Side-chain choices for a minibinder against an NTF2 family protein

A tryptophan ends the chain of this target, a nuclear transport factor 2 family protein from Gammaproteobacteria, and sits in a site rich in aromatic and charged side chains. All structures and binding effects here come from prediction, not measurement.

Target: MISLGAQAKADCTTSCQLSKVNQYFDALDTVSYKGSTVADIDALISLMHDEVKYEHIEYQANFDKPAWRRAFLRNLESGRYDSATSREIRVLRTIPGKSHIAVEYAYGVNQADGSWQQQEPMLAVFGFKDGKISLIRELW

Starting binder, 85 residues: SKEAQELLNDFIVAMIHPPEPDPKAGRLFRQLIKAVREEVRNPSPEAKAKRDAILRKLMKAVGMDPSESGVLASAVLAVHRANSQ

Backbone model:
């Protein structure tokens, strides 16, 4: 059976987009853990379209892909991630729309008893182009 | 300057993706922006000291060395002034 591989390769529908969101937060967690590397940063950046825009509304911050990568690299090189342990980012809720996904997520601290202590939830909007993240808009 | 903008970019990334999560970081950032606005509108040693205290708390909350606060404050003020023009 021919599965129309060309169409499947070209199309990033809602399921694909949700997967990219989850991959983004998993990669972000990895970069922020003790022992992270440049390869971990590049894995995170590889999820992003070359034309990606990162926007943080409250801080009025706007990064392109190179500026975003440079900021992570400098944080890694300065040792800022060396002490990070026991935390985990979790996606709490998603609202998929046409070519965008609204996301509620939170940092949390994993406890010795196995529970995850959720911190204040945050909102972001993700946009997509050519199967890659093209917009990350943080609303907190 | 280019160096100030890059330091600000590093600060923002550290703030939104801290190595140890601190739920106060968002509140401290909002307080910092308010203190920066007041310092620009009514410059004084007291306004500077208030902004510095908030910035140092925020830097600690996101895992940055508070001794860098002077350079970062200059970057934050420069960006604020540009956005207010």
């Amino acid at each position: 059976m021919i599965s129309l591989g060309a169409q499947a390769k070209a199309d990033c529908t809602t399921s694909c987009q949700l997967s990219k969101v989850n991959q983004y937060f998993d990669a972000l967690d990895t970069v922020s853990y003790k022992g992270s590397t440049v390869a971990d940063i590049d894995a995170l950046i590889s999820l992003m379209h070359d034309e990606v825009k990162y926007e943080h509304i409250e801080y009025q911050a706007n990064f392109d892909k190179p500026a975003w990568r440079r900021a992570f690299l400098r944080n890694l090189e300065s040792g800022r991630y060396d002490s990070a342990t026991s935390r985990e980012i979790r996606v709490l809720r998603t609202i998929p729309g046409k070519s965008h996904i609204a996301v509620e997520y939170a940092y949390g601290v994993n406890q010795a008893d196995g529970s995850w202590q959720q911190q204040e939830p945050m909102l972001a909007v993700f946009g997509f182009k050519d199967g890659k993240i093209s917009l990350i808009r943080e609303l907190w | 300057s280019k160096e100030a903008q890059e330091l600000l970019n590093d600060f923002i990334v550290a703030m939104i993706h801290p190595p140890e999560p601190d739920p106060k970081a968002g509140r401290l950032f909002r307080q910092l922006i308010k203190a920066v606005r007041e310092e620009v509108r009514n410059p004084s040693p007291e306004a500077k000291a208030k902004r510095d205290a908030i910035l140092r708390k925020l830097m600690k909350a996101v895992g940055m060395d508070p001794s860098e606060s002077g350079v970062l404050a200059s970057a934050v003020l420069a960006v604020h002034r540009a956005n207010s023009q």

The binder lays helix 1 across target Y59, F63, W68, F72 and W140, and the following loop reaches target R87 and Y107. Each round makes substitutions in the incumbent, the best design so far.

1. G26R changes a helix 2 glycine with no lasting target contact, and M64F a loop residue resting on target R80. Our model estimates that the pair boosts binding, making this the incumbent. F64 stays against R80, while R26 lies along target M122 and W140 and engages E120 through a salt bridge and a backbone hydrogen bond. Arginine's long stem and charged tip plausibly suit this mixed patch, though neither substitution is tested alone.

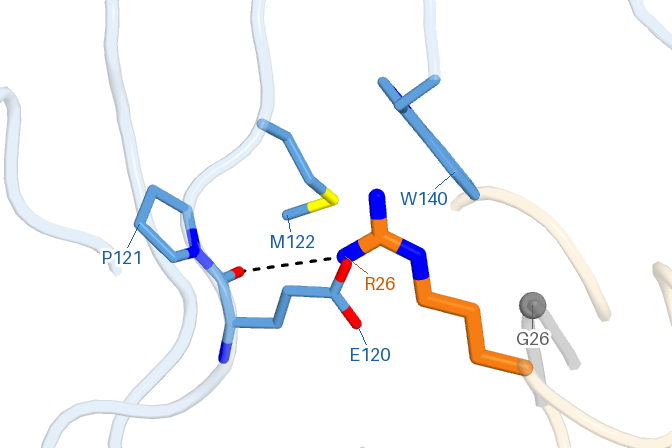
G26R, with the old residue gray, the new one orange, and target E120, P121, M122 and W140 blue. In every panel, a dashed line is a polar contact in that particular model; the description keeps to bonds found in a majority of the models.

2. P18L alters a loop residue touching target R87 and Y107, R26M replaces the new arginine, and N83H changes helix 4's hydrogen-bond partner for target Q60. The variant is predicted to bind less strongly. H83 keeps its bond, but L18 leaves Y107, binder H17 loses its bond to that tyrosine, and M26 retains only target W140. Lost charge pairing and a looser loop may both contribute.

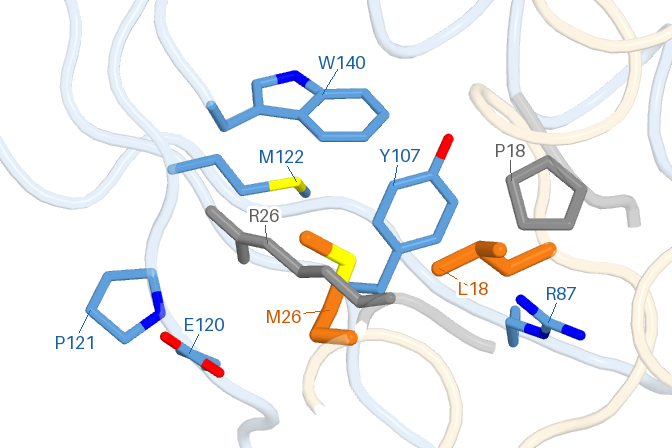
R26M and P18L with target R87, Y107, E120 and W140.

3. P19Q changes a loop proline that grazes target S32, R80, S83 and R87, and L32K a helix 2 leucine that brushes target Y59. As modeled, the pair appears to impair binding severely, and no reliable bound arrangement emerges. Such light contacts hardly explain this, so lost loop rigidity or disturbed binder packing may be responsible.

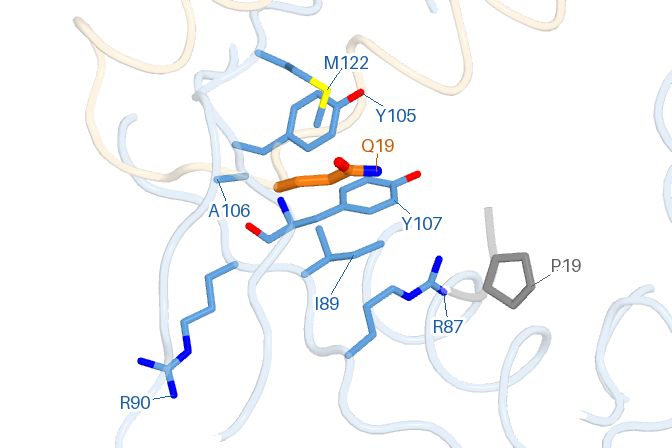
P19Q overlaid on the incumbent's pose, with target R87, Y105, Y107 and M122.

4. L8P changes a helix 1 residue without a regular target partner, while G63S and F64V alter the loop that meets target R80 by backbone hydrogen bonding and packing. The predicted association seems to deteriorate sharply, leaving the binder's placement uncertain. Proline may break the helix, and the loop may need glycine's flexibility.

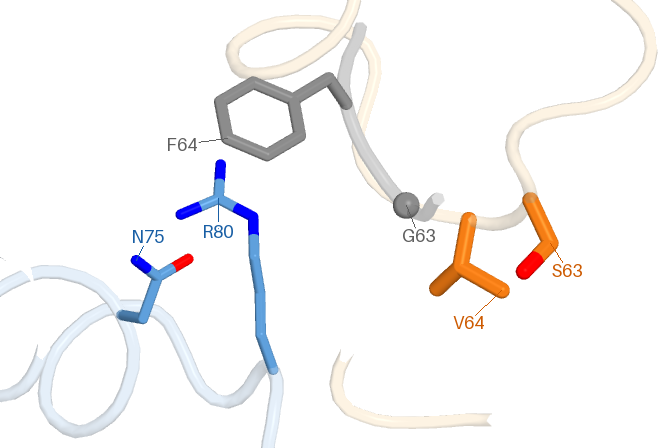
F64V and G63S overlaid on the incumbent's pose, with target N75 and R80.

5. P18L revisits the proline on target Y107, I33S changes helix 2 where it meets target E58 and Y59, and F64H swaps the ring on target R80. Together they are predicted to be highly detrimental to binding. There is no trustworthy complex to inspect, but altering nonpolar packing in several places at once could explain the loss.

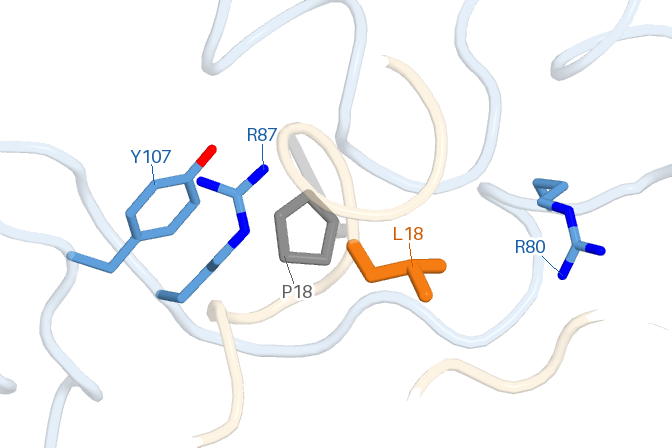
P18L with target R80, R87 and Y107.

6. V13Y and I16H change helix 1, where V13 touches target F63, A71 and F72, and I16 touches Y54, H56 and Y107. V76W changes a helix 4 residue with no persistent contact. If these are applied, binding is expected to drop steeply. The binder finds no convincing position, perhaps because larger, more polar rings fit poorly against this aromatic surface.

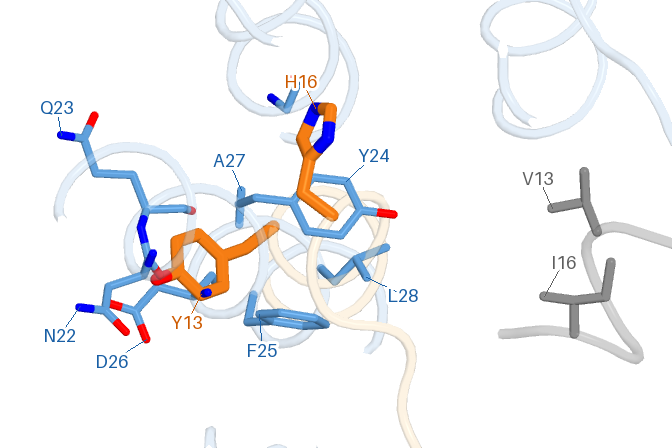
I16H and V13Y overlaid on the incumbent's pose, with target Y24, F25 and L28.

7. F11Y changes a helix 1 residue skimming target Y59, P19A the lightly engaged loop proline, and R30N a helix 2 arginine paired with target E120. Our model estimates that they diminish binding. Y11 has no stable partner, A19 reaches target Y81 and T85, and N30 hydrogen-bonds to Y59. These gains may not repay the lost salt bridge and loop stiffness.

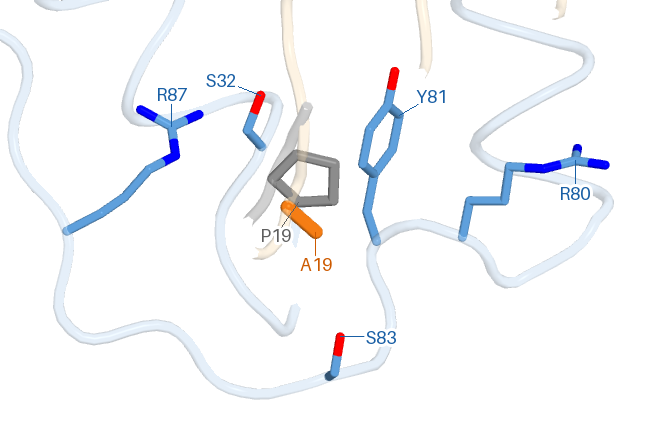
P19A with target S32, R80, Y81, S83 and R87.

8. N9W replaces a helix 1 residue lying on target F63, and F64D the ring on target R80. This variant is computed to bind less strongly. W9 adds target A67, but the binder shifts, and its I12 and V13 leave target F63 and F72, respectively. D64 forms no lasting pair with R80, so an opposite charge nearby does not guarantee a salt bridge.

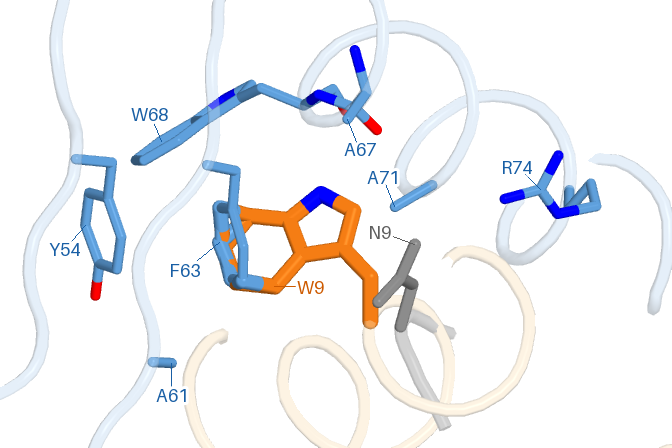
N9W with target F63, A67, W68 and R74.

9. I33V trims the helix 2 side chain against target E58 and Y59. In the model, it appears to leave binding essentially unaffected, and the incumbent stays. Valine keeps both partners and binder V76 now meets Y59, suggesting that the extra methyl group is dispensable.

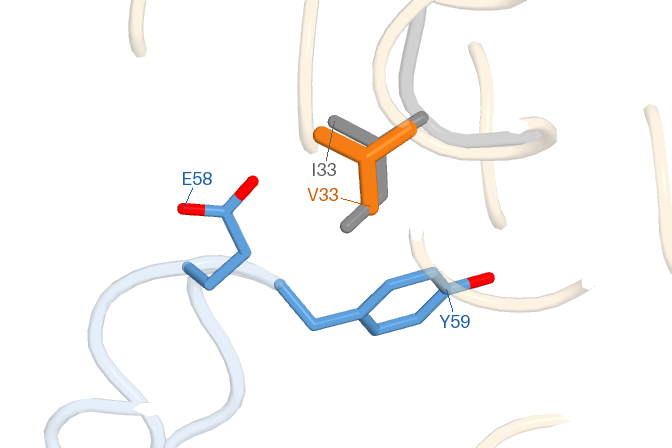
I33V with target E58 and Y59.

10. A14M lengthens a helix 1 residue that only just reaches target N75 and R80. The computed association seems to improve greatly, and the substitution is carried forward. M14 settles against target N75, R80 and Y81, while binder R37 gains a hydrogen bond to the backbone of target E58. The flexible methionine likely fills space that alanine leaves empty.

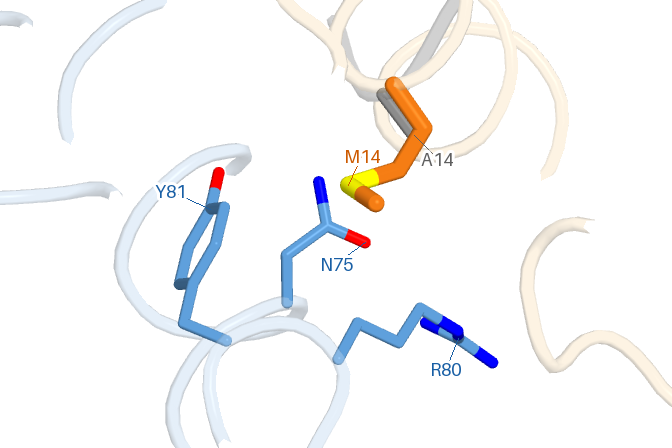
A14M with target N75, R80 and Y81.

11. N83K replaces the helix 4 asparagine hydrogen-bonded to target Q60. It is predicted to be detrimental to binding. Lysine still touches Q60 but loses the bond, probably because its longer chain puts the donor out of position.

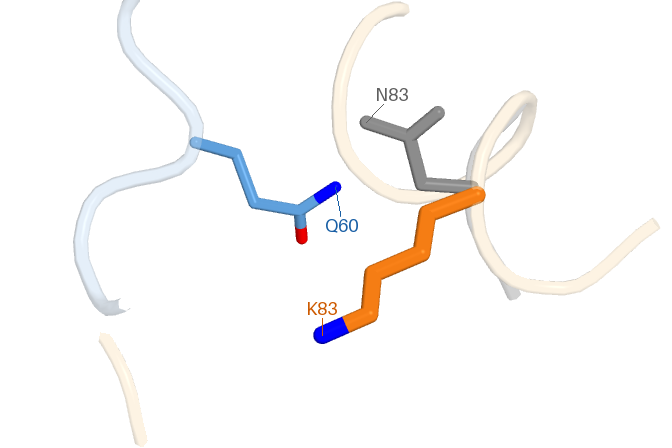
N83K with target Q60.

12. I12L and V13F change helix 1 neighbors on target F63, with V13 also touching W68 and F72, and M14A removes the methionine on target N75, R80 and Y81. With these applied, binding is expected to go down. L12 moves to target A61 and F13 adds A71 and N75, but A14 merely grazes R80 and binder E6 loses its salt bridge to target R74. Given round 10, losing methionine is a likely contributor.

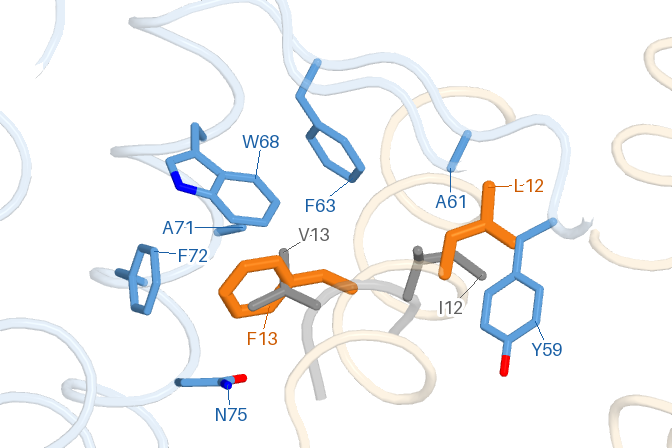
V13F and I12L with target A61, F63, W68 and F72.

13. M15A shortens a helix 1 residue with no consistent target contact, and P23G replaces a helix 2 proline on target Q119. Our model estimates that the pair diminishes binding. G23 scarcely reaches Q119, and binder I16, H17 and P19 lose target Y59, W68 and Y81, respectively. The original residues may help hold the intervening loop in shape.

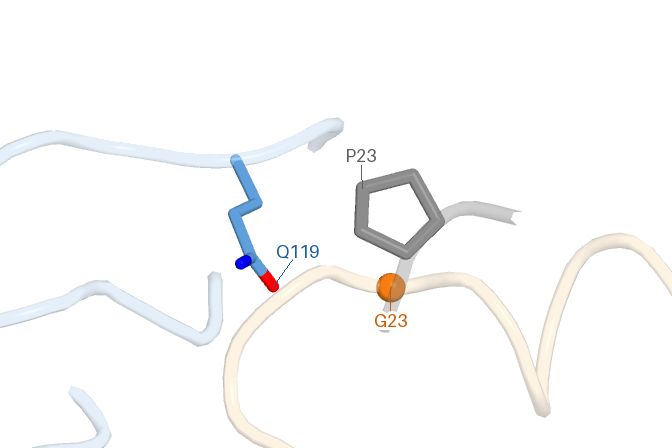
P23G with target Q119.

14. P19Y replaces the loop proline, now against target S32, Y81 and T85, and R30H the arginine paired with target E120. The variant is predicted to bind far less strongly, and its position cannot be assigned reliably. Tyrosine may crowd the loop, while the shorter, mostly neutral histidine is a poor salt-bridge partner.

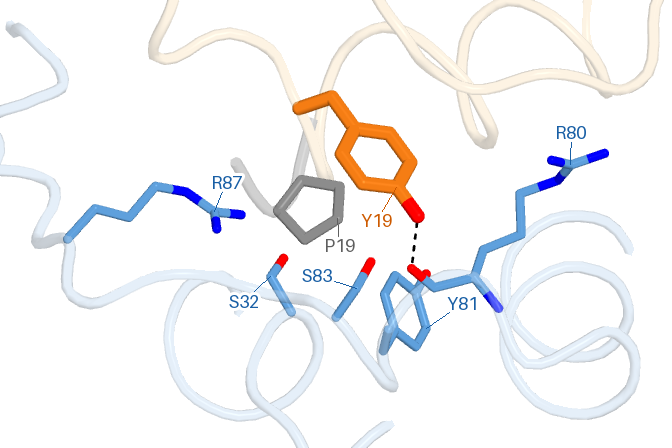
P19Y with target S32, R80, Y81, S83 and R87.

15. N9E and I12L alter helix 1 residues on target F63, and F29G removes a helix 2 ring from target Y59. The modeled combination appears to enhance binding and becomes the incumbent. E9 keeps F63 and forms a salt bridge with target R74, L12 spans target A61 and F63, and binder M15 meets Y59 as G29 largely leaves it. The new charge pair is a plausible cause, though no substitution is isolated.

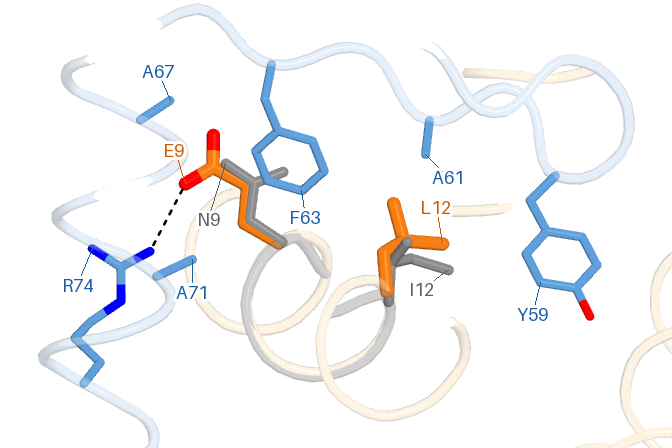
N9E and I12L with target Y59, A61, F63 and R74.

16. H17Y changes a loop histidine that touches target L28 and W68 and hydrogen-bonds to Y54 and Y107. G63Q replaces the glycine bonded to target R80, and V79H a helix 4 valine on target Q60. The predicted association seems to deteriorate badly. The binder shifts, Y17 bonds to target Y24 and R80 instead, Q63 disengages and H79 leaves Q60. Tyrosine may be too long for histidine's place, but the other substitutions could share the blame.

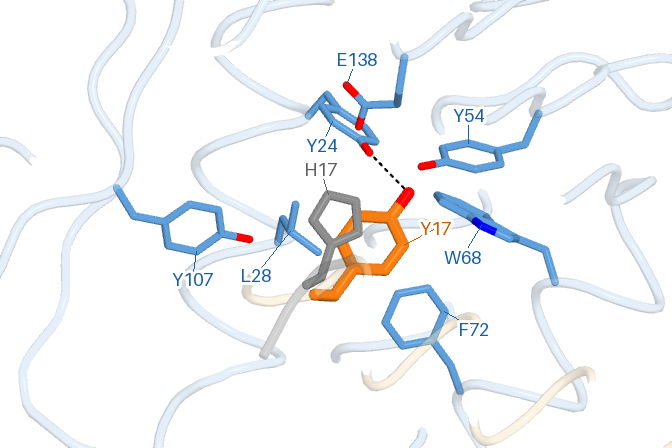
H17Y with target Y24, L28, Y54, W68 and Y107.

The best design comes from round 15 and carries N9E, I12L, A14M, G26R, F29G and M64F. It is predicted to bind far better than the start, with a confidently modeled interface.

Final binder: SKEAQELLEDFLVMMIHPPEPDPKARRLGRQLIKAVREEVRNPSPEAKAKRDAILRKLMKAVGFDPSESGVLASAVLAVHRANSQ

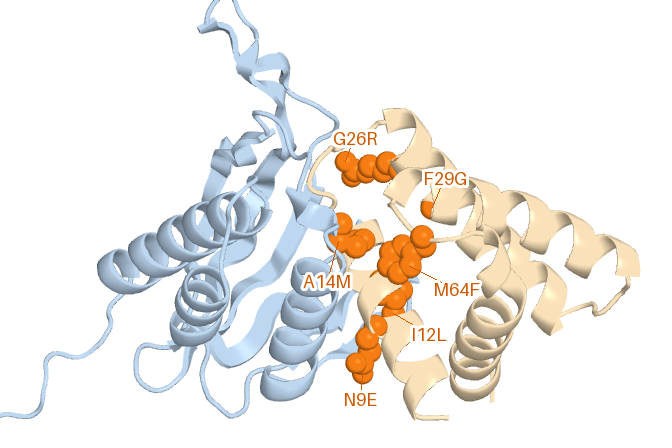
The final complex, with the target pale blue, the binder pale orange and side chains that differ from the start as orange spheres.

The predictions favor aliphatic side chains at binder positions 12, 13 and 16 against the target's aromatic surface and, most clearly, methionine at 14 against target N75, R80 and Y81. Around that core, they favor acidic binder residues at 6, 9 and 10 facing target R74, arginines at 26 and 30 facing target E120, and a hydrogen-bonding asparagine at 83 for target Q60. Binder position 33 accepts isoleucine or valine.

They also favor keeping binder H17, the prolines at 18, 19 and 23, and G63 and F64, although that evidence comes from combined substitutions. On the same tentative basis, avoid proline within helix 1, polar rings at binder positions 13 and 16, and small or polar residues at 64.